Scientist: Which surface of the target, the pyrroloquinoline quinone biosynthesis peptide chaperone PqqD from Chloroflexota, does this nanobody cover? Here are the sequences, each numbered sequentially, with no antibody scheme.

Target: MTYAEEVPHRLAGLIWREVDDGTVIVSPTAGKIRVLNQIGSTIWELVDGTRSVTAIEAQLVATFKDVPRDRISQDLQAFLTDLTERGLVTWA

Starting nanobody: QVQLQESGGGLVQAGGSLRLSCAASGSISSSDPMGWYRQAPGKQREFVAISLRTITIYAGSVKGRFTISRDNAKNTVYLQMNSLEPEDTAVYYCNVNLDDEPYWGQGTQVTVSA

Modelled complex:
Amino acid sequence: MTYAEEVPHRLAGLIWREVDDGTVIVSPTAGKIRVLNQIGSTIWELVDGTRSVTAIEAQLVATFKDVPRDRISQDLQAFLTDLTERGLVTWA
Amino acid sequence: QVQLQESGGGLVQAGGSLRLSCAASGSISSSDPMGWYRQAPGKQREFVAISLRTITIYAGSVKGRFTISRDNAKNTVYLQMNSLEPEDTAVYYCNVNLDDEPYWGQGTQVTVSA
Repeated sequence: MTYAEEVPHRLAGLIWREVDDGTVIVSPTAGKIRVLNQIGSTIWELVDGTRSVTAIEAQLVATFKDVPRDRISQDLQAFLTDLTERGLVTWA
Repeated sequence: QVQLQESGGGLVQAGGSLRLSCAASGSISSSDPMGWYRQAPGKQREFVAISLRTITIYAGSVKGRFTISRDNAKNTVYLQMNSLEPEDTAVYYCNVNLDDEPYWGQGTQVTVSA
């Protein structure tokens, strides 16, 4: 399946908090902490189970107008891959 | 390499208070998250609280009753536990994250009697 049509969502039961310019995600059992910067936080908010990857990318392009689209696409793919491997994001 | 030593656990009646300490040896900065997890018998270890720079995060079950604080000069994290309930009975583990890897202390037993 291609990621473009897939809908990612945050794993249920995660503990996280938005802070001034980022997000802190706390593993409930494993002791691991993930700190997201402002761009990562924006992606994290959009990964709510209602948007395909294509829709998320479109929103990021609209939000970060001074960043080339191909860079946004690459960073989004890397972010989703990383969080999926860490068990923080699942797919529908 | 880091070593963590917890202290302050014990037996307390419901409604009471305890203060846990965890001293770390080794190189730890204020940017390295330090905190507490706990494990009750037969359960998975669960998050309690974390301190990272000026940020504190609590599990919902302890928010308002527990307070985490940190003395970076001493590489020490504290957990003030107030209004303790029998459900808080567990081994409490100190935790630090260095380079995305969790490190754990030996744990200290907290027992809250009804």

Colleague: It covers strands bearing the target's I15, R17, V24, V26 and I33, the loop from S27 to K32, and R86 on a helix. The binder's CDR2 lies on the strands, while its framework and CDR3 hold the loop. All structures and binding effects here come from computation, not measurement.

Scientist: The first step edits the binder's CDR3: N to H at position 97, D to G at 100 and P to Q at 102. N97 hydrogen-bonds to the target's G31 and I33 backbone, D100 forms a salt bridge with R86, and P102 rests on G31 and K32. What happens?

Colleague: The modelled interaction gets much weaker, with no reliable pose. Losing those polar links may matter, but the edits can't be separated. The start remains the incumbent, our best design so far.

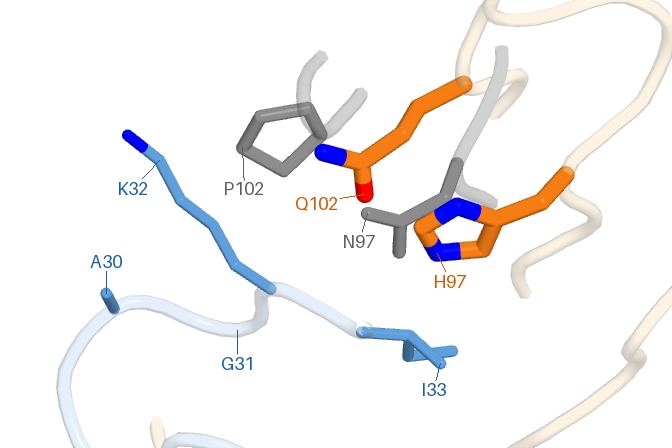
N to H at 97 and P to Q at 102 by target A30 to I33, with old side chains gray, new ones orange and target residues blue. In every panel, a dashed line is a polar contact in that particular model; the text goes by what most predictions agree on, which may be fewer bonds.

Scientist: And P to A at position 102 alone, replacing the ring against G31 and K32?

Colleague: Predicted binding holds steady, so the incumbent stays. A102 touches only G31, and the binder's N95 gains a hydrogen bond to that residue's backbone. The ring seems dispensable.

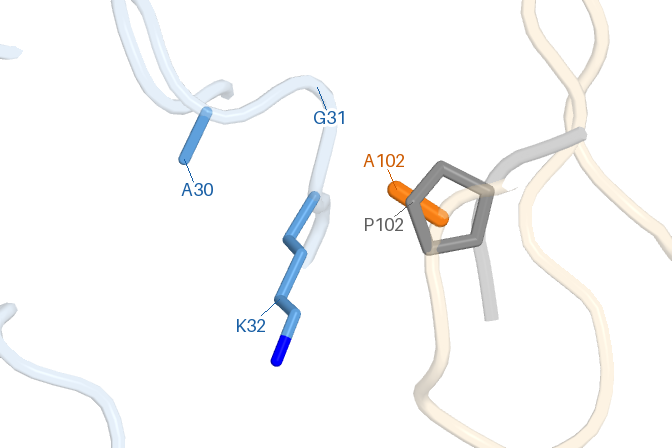
P to A at 102 near target A30, G31 and K32.

Scientist: Next come T to K at position 56, D to G at 100 and P to D at 102. T56, in CDR2, grazes the target's R17; the others contact R86 and the loop.

Colleague: The modelled interaction weakens sharply, and the pose is uncertain. A removed salt bridge or a lysine near R17 could each contribute.

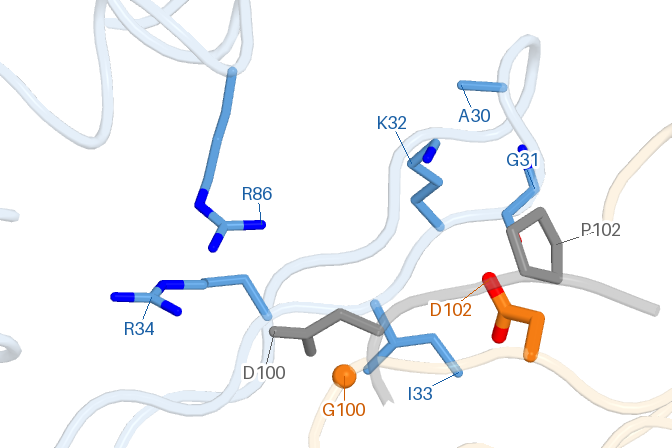
P to D at 102 and D to G at 100 near target K32 and R86.

Scientist: What about N to H at position 95, a CDR3 residue that only brushes G31?

Colleague: The predicted strength hardly moves. H95 hydrogen-bonds to the G31 backbone and touches I33, but the binder's N97 loses its bond to I33. Gain and loss may cancel, and the incumbent stands.

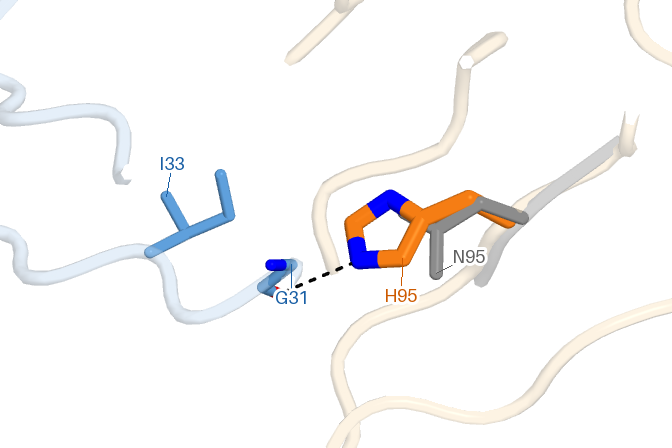
N to H at 95 beside target G31 and I33.

Scientist: Now D to Q at position 100, E to Q at 101 and P to W at 102? D100 pairs with R86, E101 skims K32, and P102 lies on the loop.

Colleague: The modelled interaction is far weaker, without a dependable pose. Removing acids near basic target residues could hurt, as could tryptophan's bulk.

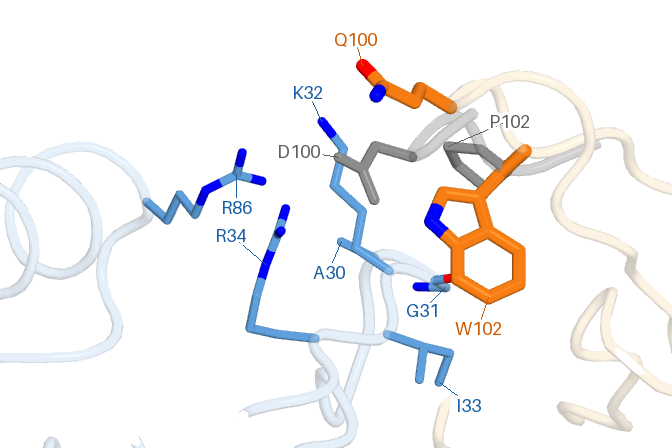
D to Q at 100 and P to W at 102, overlaid on the earlier pose near target K32 and R86.

Scientist: In CDR2, what does L to M at position 52 do? The leucine sits on V24.

Colleague: It leaves the modelled interaction about level, so it isn't kept. M52 meets V35 instead, apparently trading one hydrophobic contact for another.

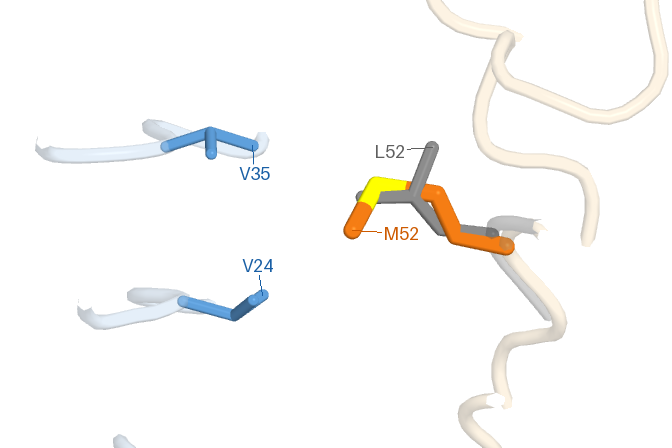
L to M at 52 near target V24 and V35.

Scientist: Take T to S at position 54, T to K at 56 and N to H at 97. T54 has no lasting contact, T56 is just within reach of R17, and N97 bonds to the target backbone.

Colleague: Predicted binding gets weaker, and the pose is unclear. K56 and H97 have both appeared in losing combinations, but neither is tested alone.

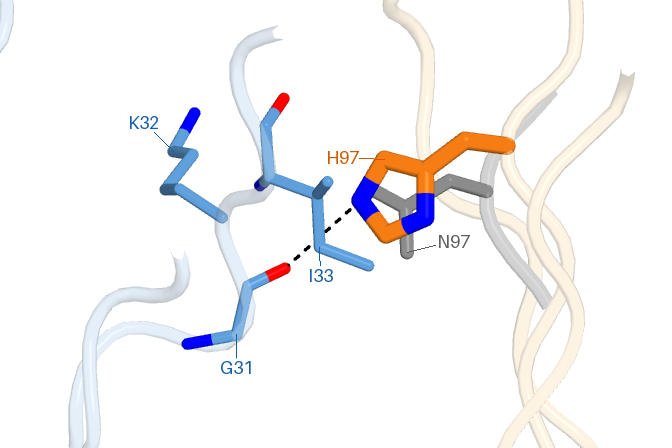
N to H at 97 beside target G31, K32 and I33.

Scientist: Suppose we combine P to S at position 33, L to Y at 52 and P to A at 102. The binder's P33, in CDR1, touches the target's I33; L52 touches V24, and P102 the loop.

Colleague: The modelled interaction gets stronger, and all three edits enter the incumbent. Y52 spans V24, I33 and V35, S33 only grazes I33, and A102 rests on G31. The binder's N95 bonds to the G31 backbone, though its Q44, F47 and I50 lose some packing. Since A102 alone was neutral, tyrosine's broad hydrophobic coverage is a plausible cause, but it isn't isolated.

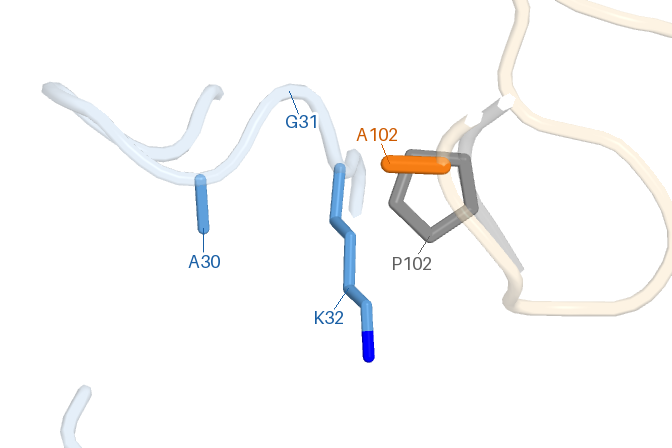
P to A at 102 against target A30, G31 and K32.

Scientist: From there, how about Y to V at position 52, E to L at 101 and A to D at 102? Y52 covers that patch, E101 brushes K32, and A102 meets G31.

Colleague: A large drop in predicted strength follows, with no trustworthy pose. Valine may be too short to span the patch, though the CDR3 edits could also be responsible.

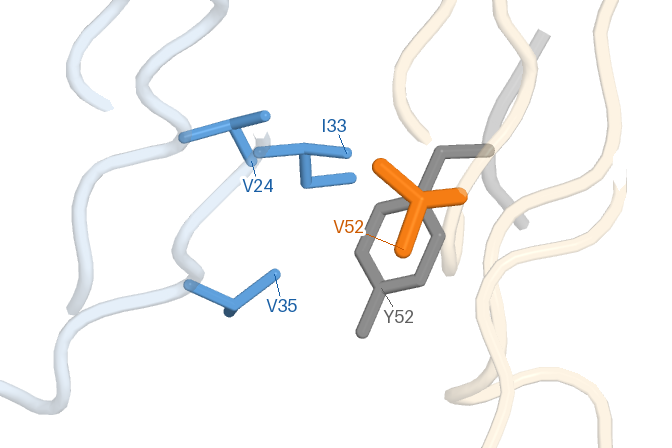
Y to V at 52 near target V24, I33 and V35.

Scientist: Then I to F at position 50, I to V at 55 and D to R at 100? I50 lightly touches V26 and I33, I55 sits on V19, and D100 holds R86 and makes a backbone hydrogen bond with K32.

Colleague: The modelled interaction weakens. F50 packs against V24, V26 and I33, and V55 against R17 and V19, but the binder's I57 leaves V26. R100 also puts a positive charge beside R86, and that repulsion may outweigh the added packing.

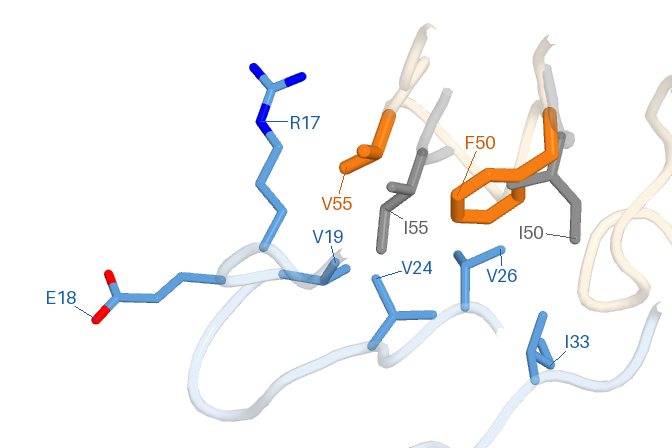
I to V at 55 and I to F at 50 near target R17, V19, V24, V26 and I33.

Scientist: What of N to Y at position 95, where asparagine now bonds to the G31 backbone?

Colleague: This single edit makes the modelled interaction much weaker and leaves no convincing pose. Histidine was tolerated in the starting design, so perhaps the larger tyrosine exceeds the room by the loop.

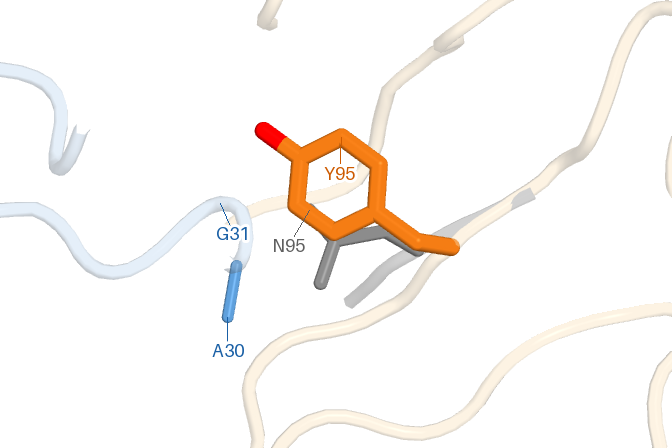
N to Y at 95 beside target A30 and G31.

Scientist: And T to V at position 56, on the fringe of R17?

Colleague: Predicted binding is essentially unchanged, and so is the incumbent. V56 makes a backbone hydrogen bond with R17, while the binder's F47 loses its backbone bond to P28. The threonine hydroxyl seems unimportant.

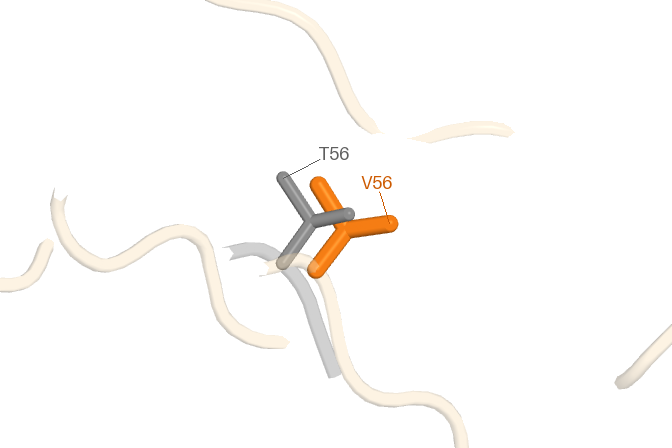
T to V at 56, with no target residue close enough to draw.

Scientist: How does N to Q at position 97 fare? In the incumbent, N97 simply leans on K32.

Colleague: It strengthens the modelled interaction and is carried forward. Q97 keeps K32 and hydrogen-bonds to the I33 backbone, while the binder's I50 regains packing on I33. The extra methylene probably lets the amide reach its partner.

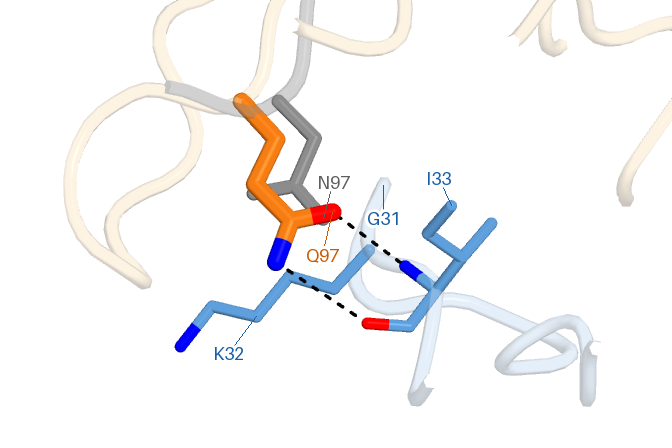
N to Q at 97 beside target G31, K32 and I33.

Scientist: Consider I to T at position 57, which lies across R17, V24 and V26.

Colleague: The modelled interaction gets weaker. T57 keeps only R17, suggesting that a smaller, polar side chain covers the valines poorly.

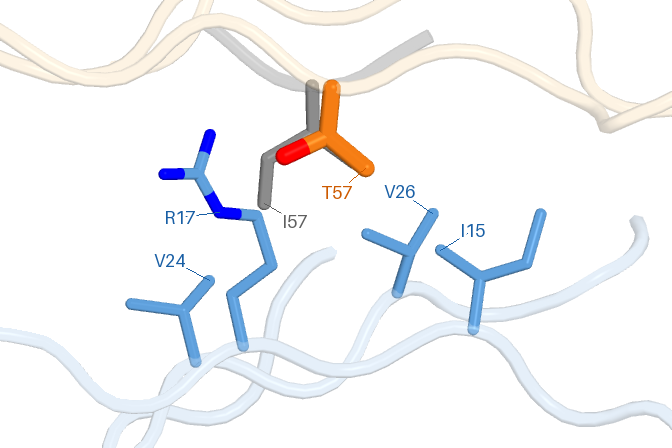
I to T at 57 near target I15, R17, V24 and V26.

Scientist: What follows from S to P at position 33, Q to H at 97 and A to Q at 102? S33 now touches the target's I33, Q97 bonds to its backbone, and A102 meets G31 and K32.

Colleague: Predicted binding becomes far weaker, with no settled pose. Every combination containing H97 has lost ground, perhaps because its ring can't mimic the amide, but Q102 is also suspect.

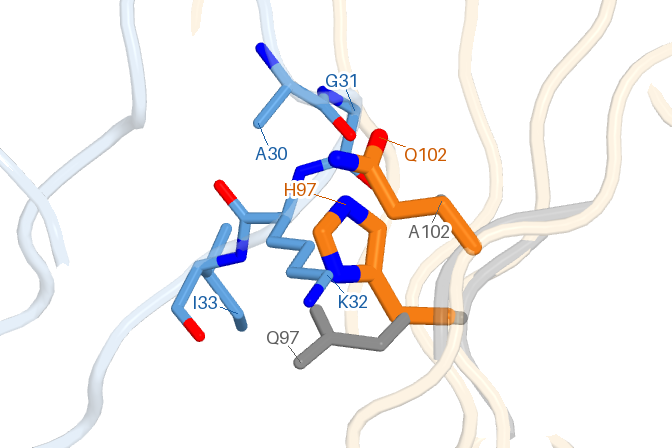
Q to H at 97 and A to Q at 102, overlaid on the earlier pose near target A30 to I33.

Scientist: And S to P at position 33 with I to T at 50 and I to L at 55? S33 and I50 contact the target's I33, and I55 contacts V19.

Colleague: The modelled interaction grows stronger, giving a new incumbent. P33 rests on I33, T50 only skims V26 and I33, and L55 reaches V24 as well as V19. Leucine's wider reach may help, though the credit can't be assigned.

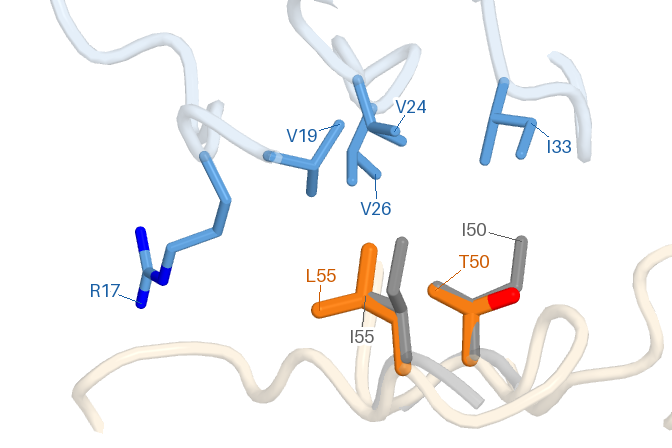
I to L at 55 and I to T at 50 near target V19, V24, V26 and I33.

Scientist: What about Y to G at position 52, I to W at 57 and Y to F at 58? Y52 covers V24, I33 and V35, I57 covers R17, V24 and V26, and Y58 grazes I15 and R17.

Colleague: The modelled interaction gets much weaker, and no pose is credible. Glycine presumably uncovers the patch, and tryptophan may crowd the strands.

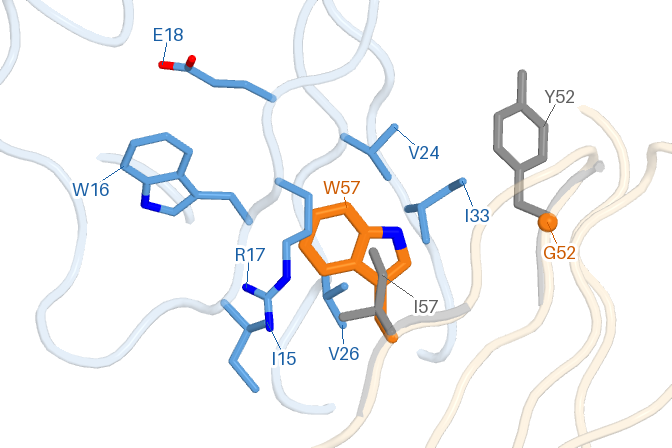
I to W at 57 and Y to G at 52, overlaid on the earlier pose near target R17, V24, V26 and I33.

Scientist: Which design is best overall?

Colleague: The incumbent, carrying T50, Y52, L55, Q97 and A102, with proline restored at 33. Its predicted binding is far stronger than the start's, and its interface is modelled with moderate confidence.

Final nanobody: QVQLQESGGGLVQAGGSLRLSCAASGSISSSDPMGWYRQAPGKQREFVATSYRTLTIYAGSVKGRFTISRDNAKNTVYLQMNSLEPEDTAVYYCNVQLDDEAYWGQGTQVTVSA

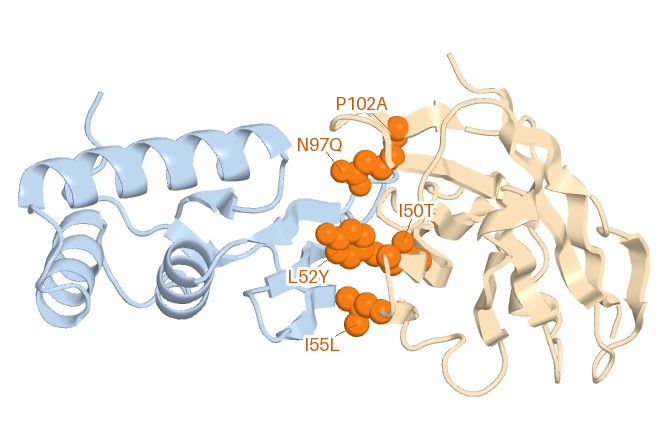
The final complex, target pale blue and binder pale orange, with side chains that differ from the start as orange spheres.

Scientist: So what does this target want from a binder?

Colleague: The predictions favor hydrophobic cover over the target's V19, V24, V26, I33 and V35, supplied by the binder's Y52, L55 and I57. They favor hydrogen bonds to the backbone around G31 and I33, from N95 and Q97, and an acid at 100 facing R86. Alanine suffices at 102. The framework's Y37, F47 and W104 also hold the loop, though no edit tests them.

The clearest things to avoid are tyrosine at 95 and threonine at 57. Histidine at 97, losing the acid at 100, shrinking 52, and bulky or charged residues at 102 also look unfavorable, but only on evidence from combined edits.